# Mutations in an antibody Fv against a BrnT family toxin

Target, a BrnT family toxin: MTEDLQLLFASVRDFEWDPKKRATNLRIHGIDFEDARGILDGHTFIRRSDRNDEVRYQIFGYIDGREVAVACAIRGTVCRFISVRRAREDERQKYYNRFKGLPEEGED

Starting Fv, with VH and VL each numbered sequentially: VH: QVQLQESGPGLVKPSQTLSLTCSFSGFSLNTLFMKVGWIRQPSGKGLEWLAYISRRDISYYNPSLKSRLTISKDTSKNQVSLKITSVTAADTAVYFCARLNPFYFDYWGQGTLVTVSS VL: DIQMTQSTSSLSASVGDRVTITCRASQRINNFLAWYQQKPGKAVKLLIYYDDKLQSGVPSRFSGSGSGTDYTLTISSLQQEDFATYFCQQNRSNIATFGQGTKLEIK

In silico complex, binder last:
Amino acid sequence: MTEDLQLLFASVRDFEWDPKKRATNLRIHGIDFEDARGILDGHTFIRRSDRNDEVRYQIFGYIDGREVAVACAIRGTVCRFISVRRAREDERQKYYNRFKGLPEEGED
Amino acid sequence: QVQLQESGPGLVKPSQTLSLTCSFSGFSLNTLFMKVGWIRQPSGKGLEWLAYISRRDISYYNPSLKSRLTISKDTSKNQVSLKITSVTAADTAVYFCARLNPFYFDYWGQGTLVTVSS
Amino acid sequence: DIQMTQSTSSLSASVGDRVTITCRASQRINNFLAWYQQKPGKAVKLLIYYDDKLQSGVPSRFSGSGSGTDYTLTISSLQQEDFATYFCQQNRSNIATFGQGTKLEIK
């Protein structure tokens, strides 16, 4: 049975991150993890994206008027941010198709 | 039944702090996706969003007013409060609280008039 | 931040008319838009969310449409109870912004 990712992330109450990754993310992507904490209060599309035996997720949403992709992990009710970047054009199209009910091209 | 009710002082003198309380029933801020916020309307004018607060204690403020606004919640009492510092006559308005579920203001209170006058 | 403009502040119409009310965003909002109705002495009412989705209990004569920066609310056959002020609101970001309102008056 596939988990309901919207319910999993709705249970999140707090955020954490490595301070070195916060600094690197701001330098490379121009996005501060502190500003990205609001991602789960907006419209989101979430998918599982495992890495190296770690269960990971991608959150697509808006931060400060920009479409972003958040890579994260869940530890209890805490969401750990790994990276935050601008969403690619193909990712933005998939994000909007979810809200319009259109079939997603290239999903999976 | 979802209901929201505003309470406030009615009259506030210039330079003082305006304090408002929203009491609500039929939902809880511990319920997933719920937020509560504040909107105001000066007489004969449009709606101006002020703030909302999420279940995760993340507060969002109208950028033009952010330095004067503080939103807070008491989840156990089903209350959300707003403070506006250093008020002037421009802050005279009807103040509404409303629920977001999850993204749109689907239930509103009746509003409470606050007048800023010497 | 995103500004919402309703260029028409008031509009006169008769019962039975088809009415359109317009709203323009200062930047693309990708259909993340709602319409609200306000009548004196009554709570503000959500009519339309996500551009074209009808809120439960709202009559089917109300519809929304638009894309990018330009959005409309349409009332297909105006009823006596539809005379009110209508506001658009964007929520593409976590910052909500309302239009100035359009008052719909009886002709």
């Amino acid at each position: 049975m596939t988990e309901d990712l919207q319910l999993l992330f709705a249970s999140v109450r707090d955020f954490e991150w490595d301070p070195k990754k916060r600094a690197t993310n701001l330098r490379i992507h121009g996005i501060d993890f502190e500003d990205a904490r609001g991602i789960l209060d907006g419209h989101t599309f979430i998918r599982r994206s495992d890495r190296n035996d770690e269960v990971r997720y991608q959150i697509f949403g808006y931060i400060d008027g920009r479409e972003v992709a958040v890579a994260c992990a869940i530890r209890g009710t805490v969401c750990r941010f790994i990276s935050v970047r601008r969403a690619r054009e193909d990712e933005r199209q998939k994000y909007y198709n979810r809200f319009k009910g259109l079939p997603e091209e290239g999903e999976d | 039944q979802v209901q929201l009710q505003e309470s406030g002082p009615g009259l506030v003198k210039p330079s003082q702090t305006l304090s408002l309380t929203c009491s609500f029933s039929g939902f809880s801020l511990n319920t997933l996706f719920m937020k509560v916020g504040w909107i105001r309307q000066p007489s004969g004018k449009g709606l101006e969003w002020l703030a909302y607060i999420s279940r995760r204690d993340i507060s969002y403020y109208n950028p033009s007013l952010k330095s004067r606004l503080t939103i807070s919640k008491d989840t156990s009492k089903n209350q959300v409060s707003l403070k506006i510092t250093s008020v002037t006559a421009a802050d005279t308005a009807v103040y509404f609280c409303a629920r977001l579920n999850p993204f749109y203001f689907d239930y509103w209170g009746q509003g409470t008039l606050v007048t800023v006058s010497s | 931040d995103i500004q919402m403009t309703q260029s028409t502040s008031s509009l006169s119409a008769s019962v039975g008319d088809r009415v359109t009310i317009t709203c323009r965003a200062s930047q693309r909002i990708n259909n993340f838009l709602a319409w609200y109705q306000q009548k004196p002495g009554k709570a503000v009412k959500l009519l339309i969310y996500y551009d074209d989705k009808l809120q439960s209990g709202v009559p089917s004569r109300f519809s929304g449409s638009g894309s990018g920066t330009d959005y409309t609310l349409t009332i297909s056959s105006l009823q006596q109870e539809d005379f009110a002020t209508y506001f658009c609101q964007q929520n593409r970001s976590n910052i909500a912004t309302f239009g100035q309102g359009t008052k719909l008056e009886i002709k």

Nothing was measured in an assay: all structures and effects on binding are a model's predictions.

## VH R55Q and VH F103G

The mutant carrying VH R55Q and VH F103G ranked worse than the starting design. In CDR-H2, R55 had hydrogen-bonded to the backbone of target A10, whereas glutamine only grazed target V12 and R13. In CDR-H3, glycine gave up the ring that had rested on target G42 and H43. These losses may have outweighed any relief from removing a positive charge beside target R13.

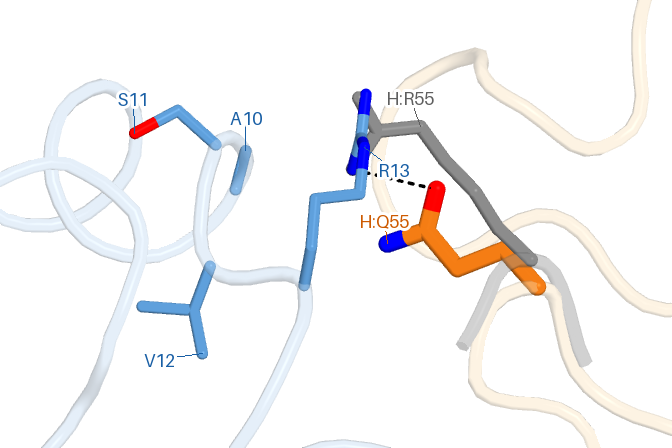
VH R55Q, with the old side chain in gray, the new one in orange, and target A10, S11, V12 and R13 in blue. These views use one predicted model apiece and draw its polar contacts as dashes; the description keeps to bonds found in a majority of the models.

## VL F32G and VL Y50T

Together, VL F32G and VL Y50T were predicted to diminish binding greatly. F32 in CDR-L1 had packed against target H43, Y62, Y95, Y96 and F99, and Y50 in CDR-L2 against target F99 and K100. Without these rings the Fv could not be placed reliably, suggesting that this largely aromatic surface needed broad side chains to cover it.

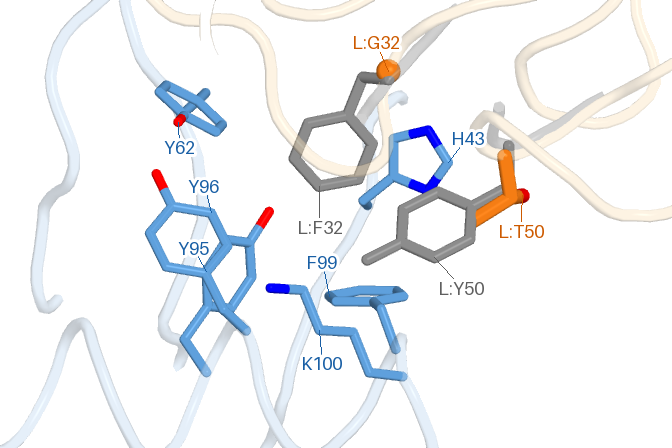
VL F32G and VL Y50T, overlaid on the earlier pose beside target H43, Y62, Y95, Y96, F99 and K100.

## VH L32F and VH S54K

VH L32F with VH S54K came out far behind the starting design in the prediction. L32 in CDR-H1 had touched target A10, and S54 in CDR-H2 had hydrogen-bonded to target D41. The mutant had no dependable binding pose. Although lysine could in principle pair with aspartate, either larger side chain may have crowded the interface.

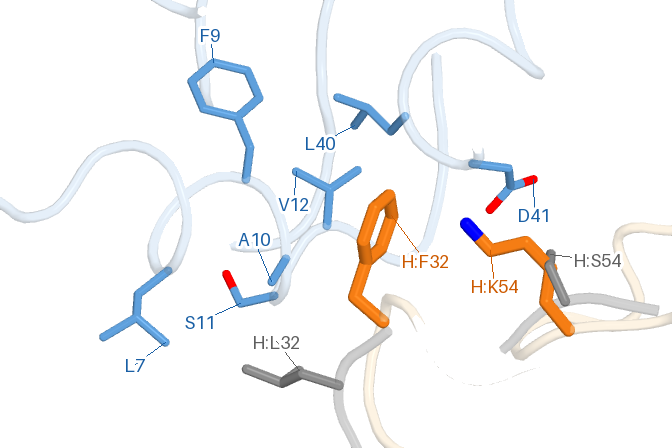
VH L32F and VH S54K, overlaid on the earlier pose near target F9, A10, L40 and D41.

## VL R92L

VL R92L was predicted to boost binding and became the best design so far. This CDR-L3 position lost its salt bridge to target E67, kept its packing on target Y62 and added target G65. VL Q27 and VL S93 also gained hydrogen bonds to the backbone of that glycine. A compact nonpolar side chain apparently let the loops settle in a way that was worth more than the charge pair.

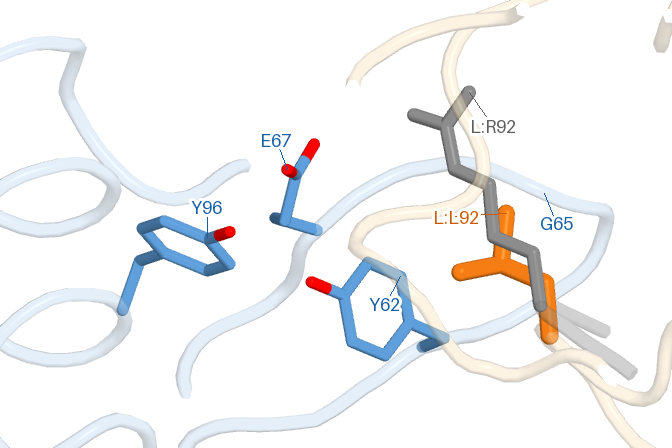
VL R92L with target Y62, G65, E67 and Y96.

## VH R56V and VL N31Y

Adding VH R56V and VL N31Y was predicted to destabilize the complex severely. R56 in CDR-H2 had bonded to the target backbone at F9, A10, V12 and L40, lain against target F15 and L40, and formed a salt bridge with target D41. N31 in CDR-L1 had hydrogen-bonded to target Y96. No trustworthy pose emerged. Valine may have been too short to fill the arginine's place, though the tyrosine could also have been responsible.

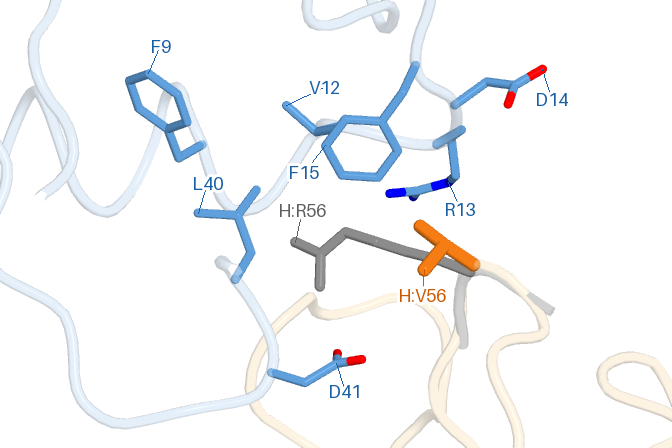
VH R56V among target F9, V12, F15, L40 and D41.

## VL N30H and VL N91H

With VL N30H and VL N91H, the Fv was predicted to bind much more tightly, and both mutations were carried forward alongside VL R92L. In CDR-L1, H30 stayed against target Y96 but lost the asparagine's hydrogen bond to target Y62. In CDR-L3, H91 kept a backbone hydrogen bond to target H43.

Around them, VL Q27 now bonded to target Y62, VL Y50 bonded to target H43, and VL F32 traded target Y62 for Y96, while the bonds to target G65 disappeared. The gain may have come from this rearrangement, and could not be assigned to either histidine alone.

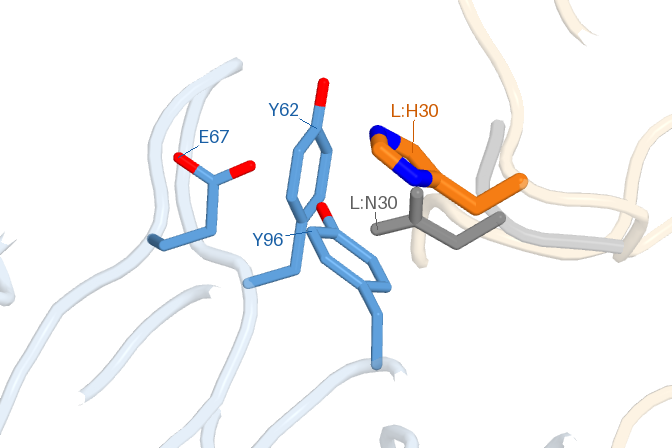
VL N30H beside target Y62, E67 and Y96.

## VH S54Y and VL H30Y

The combination of VH S54Y and VL H30Y ranked far worse than the best design so far. It replaced the serine bonded to target D41 and the histidine lying on target Y96, and left the pose uncertain. As with the earlier lysine, VH position 54 may have lacked room, but neither mutation there was tested alone.

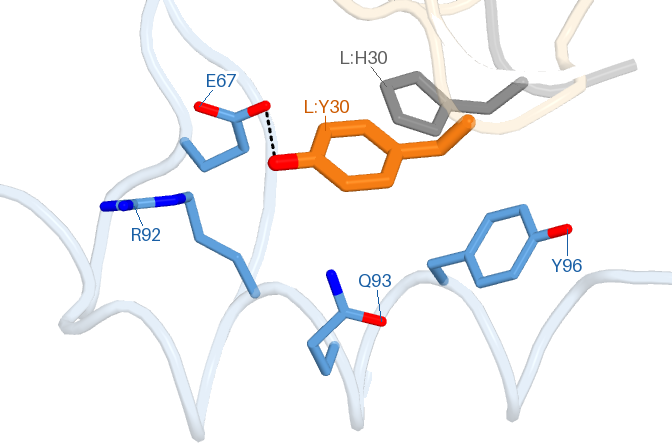
VL H30Y near target E67, R92, Q93 and Y96.

## VH R55L and VH F103G

VH R55L with VH F103G left predicted binding about unchanged and was not kept. Leucine lost the bond to the target A10 backbone but still lay against target R13, now without a like charge. Glycine gave up most contact with target G42 and H43, where VH P102 stepped in. Gains and losses may have cancelled.

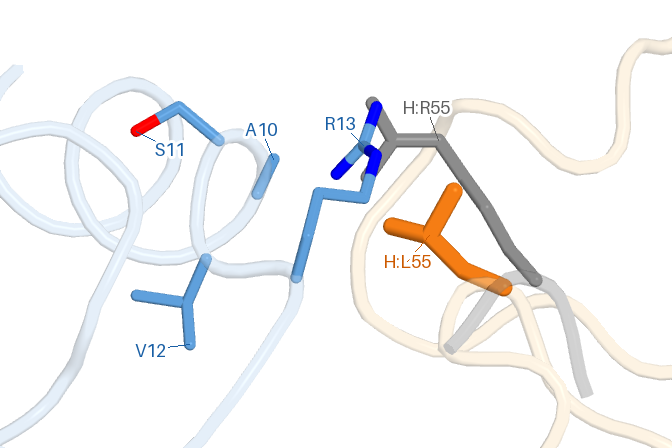
VH R55L alongside target A10, S11, V12 and R13.

## VL S93L

On its own, VL S93L was predicted to diminish binding sharply. The CDR-L3 leucine kept the serine's contact with target Y62 and also reached target G65. However, VL Q27 lost its bond to target Y62, and VL Y50 left target H43 while gaining a bond to the target F99 backbone. The added bulk seemed to disturb the surrounding polar contacts.

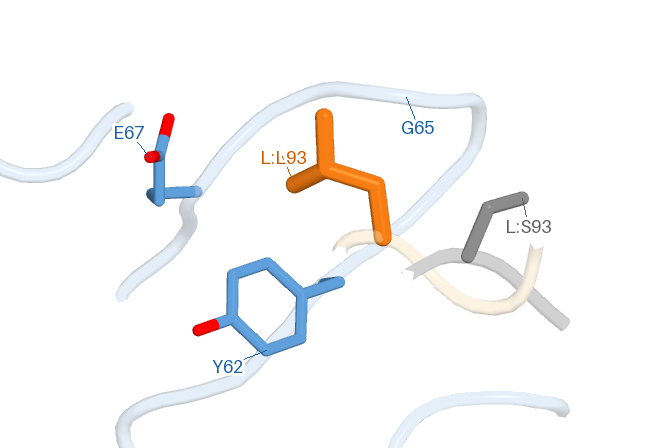
VL S93L with target Y62, G65 and E67.

## VH L32I

VH L32I came out about level in the prediction, so leucine stayed. Isoleucine touched target A10 as leucine had, although VH F33 lost its own contact there. The position appeared to accept either aliphatic shape.

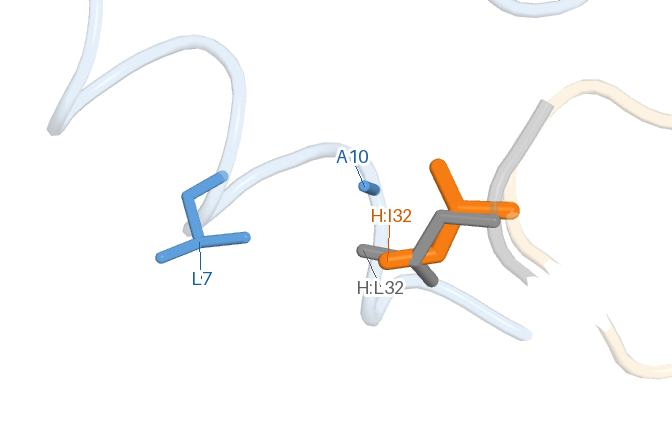
VH L32I next to target L7 and A10.

## VL Q27W and VL F32Y

The CDR-L1 mutant with VL Q27W and VL F32Y was predicted to bind far more weakly. Tryptophan lost the glutamine's bond to target Y62 and found no lasting partner. Where phenylalanine had packed on target H43, Y96 and F99, tyrosine only skimmed target Y95, Y96, F99 and K100, and the pose moved. The extra hydroxyl may have fitted poorly, but its effect could not be separated from the tryptophan's.

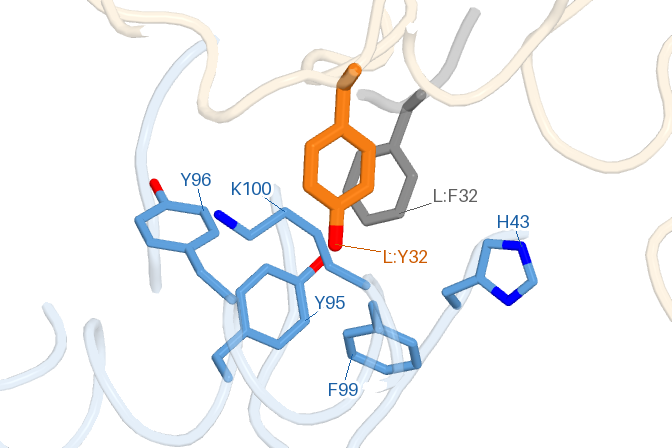
VL F32Y with target H43, Y95, Y96, F99 and K100.

## VH R56K and VL H30Y

Pairing VH R56K with VL H30Y was predicted to destabilize the complex greatly. Lysine retained the salt bridge to target D41 and the packing on target F15 and L40, but lost arginine's backbone hydrogen bonds and its contact with target V12 and R13. The tyrosine still lay on target Y96. Positive charge alone may have been insufficient at VH position 56, although VL H30Y had also appeared in an earlier poorly ranked mutant.

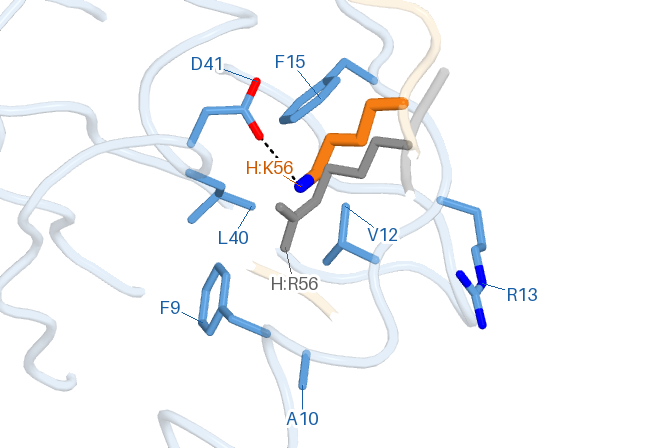
VH R56K among target F9, V12, R13, F15, L40 and D41.

## VH R55L and VH R56F

VH R55L with VH R56F came out ahead in the prediction and became the best design so far. The arginines' hydrogen bonds to the target backbone disappeared, as did the salt bridge to target D41. Phenylalanine instead spread across target V12, R13, F15, L40 and D41, leucine rested on target R13, and VH L32 moved from target A10 to L40.

A flat ring may have covered this mostly nonpolar patch as arginine's flat guanidinium had, in a way valine and lysine could not. Removing positive charge near target R13 may also have helped.

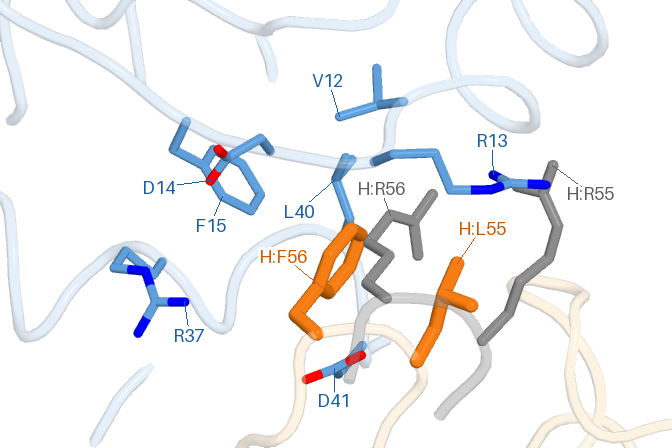
VH R55L and VH R56F with target V12, R13, F15, L40 and D41.

## VH L55R and VL H30F

The mutant combining VH L55R and VL H30F ranked far worse than the best design so far. The restored arginine bonded to the backbone of target A10 and V12 but again put a positive charge beside target R13. Phenylalanine touched target Y96 as histidine had. Repulsion, the loss of histidine's polarity, or both could have been the cause.

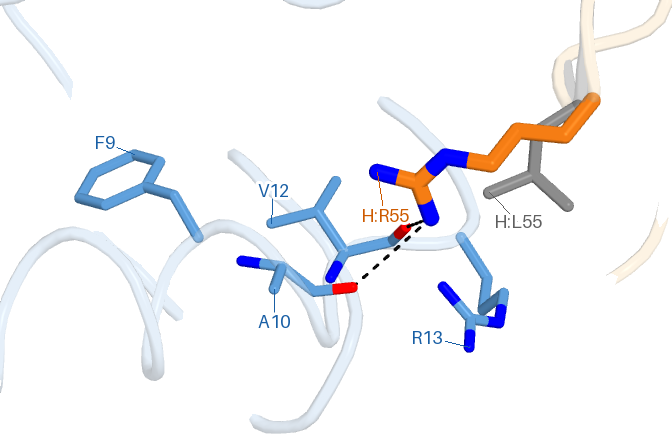
VH L55R near target F9, A10, V12 and R13.

## VL R28Y and VL F32H

VL R28Y plus VL F32H was predicted to diminish binding. Neither residue at CDR-L1 position 28 engaged the target consistently. At VL position 32, histidine kept contact with target Y96 but lost target H43 and F99. The pose shifted, and VL H91 lost a hydrogen bond to target H43. Like the glycine and tyrosine mutants, this suggested a preference for a nonpolar ring at VL position 32.

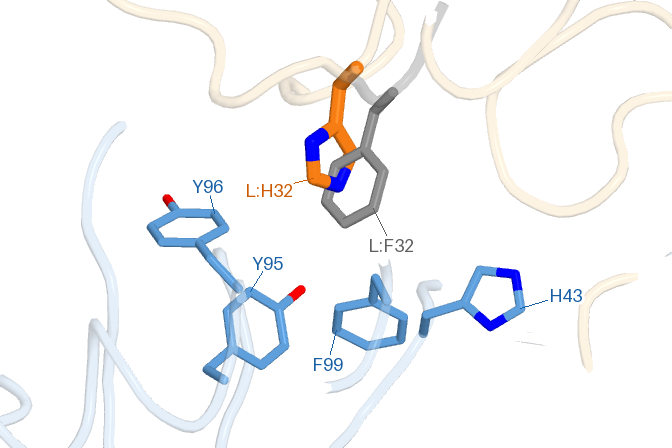
VL F32H beside target H43, Y95, Y96 and F99.

## VL H30T and VL H91D

VL H30T with VL H91D came out far behind in the prediction. In the best design so far, VL H91 had bonded to target H43 through both backbone and side chain, whereas aspartate made no persistent contact. Threonine still touched target Y96, but VL F32 no longer did, and VL Q27 lost its bond to target Y62. The arrangement around the histidines appeared to have come apart.

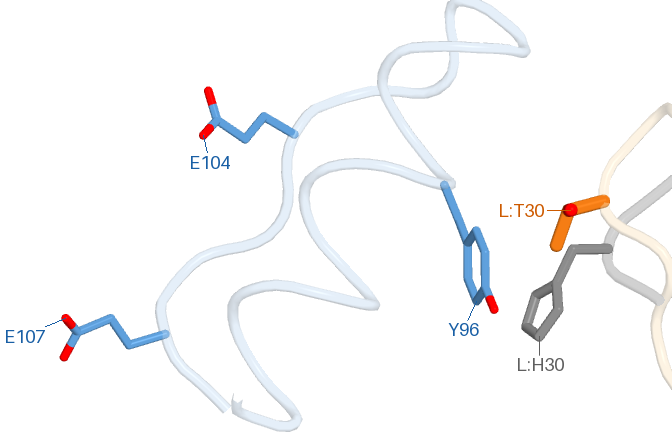
VL H30T with target Y96, E104 and E107.

## VH L55Y

The VH L55Y mutant was predicted to bind more weakly. Tyrosine kept leucine's contact with target R13 and added a hydrogen bond to it. Meanwhile, VH L32 returned from target L40 to A10, and VH F33 lost target A10. The larger ring may have cost more in neighboring packing than its hydrogen bond repaid.

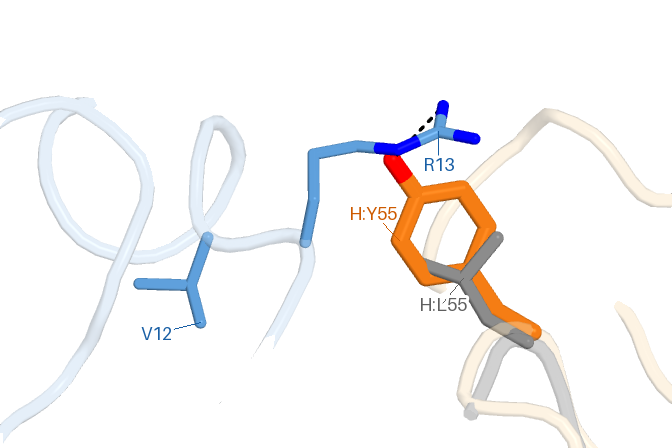
VH L55Y beside target V12 and R13.

## The design with VH R55L, VH R56F, VL N30H, VL N91H and VL R92L

The best design overall carried these five mutations, ranked far better than the starting Fv and had a confidently predicted interface.

Final sequence: VH: QVQLQESGPGLVKPSQTLSLTCSFSGFSLNTLFMKVGWIRQPSGKGLEWLAYISLFDISYYNPSLKSRLTISKDTSKNQVSLKITSVTAADTAVYFCARLNPFYFDYWGQGTLVTVSS VL: DIQMTQSTSSLSASVGDRVTITCRASQRIHNFLAWYQQKPGKAVKLLIYYDDKLQSGVPSRFSGSGSGTDYTLTISSLQQEDFATYFCQQHLSNIATFGQGTKLEIK

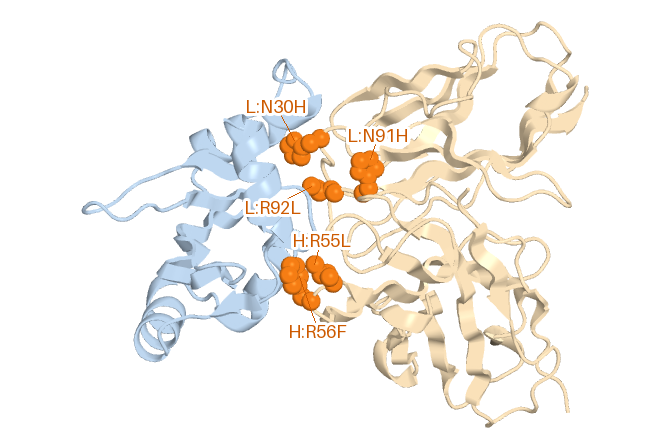
The whole final complex, with the target in pale blue, the Fv in pale orange and the side chains that differ from the start as orange spheres.

## What the predictions favored

In VH, the predictions favored a large, flat side chain at position 56, with phenylalanine covering target V12, F15 and L40, and an uncharged aliphatic one at position 55 beside target R13. Target D41 took hydrogen bonds from the small VH S54 and from VH Y60. VH position 32 accepted leucine or isoleucine, and VH F103 covered target G42 and H43, though its loss was tolerated alongside VH R55L.

In VL, they favored phenylalanine at position 32 against target H43, Y96 and F99, histidine at position 30 on target Y96, and hydrogen bonds from VL Y50 and VL H91 to target H43. Target Y62 was best served by a polar VL Q27, a nonpolar VL L92 and a small VL S93.

Single mutations argued against leucine at VL position 93, arginine at VL position 92 and tyrosine at VH position 55. Paired mutations argued, less conclusively, against bulk at VH position 54, valine or lysine at VH position 56, and replacing VL F32 or either introduced histidine. Overall, the predictions favored well-fitted packing even at the cost of a salt bridge, and an added contact did not pay when it displaced its neighbors from their preferred partners.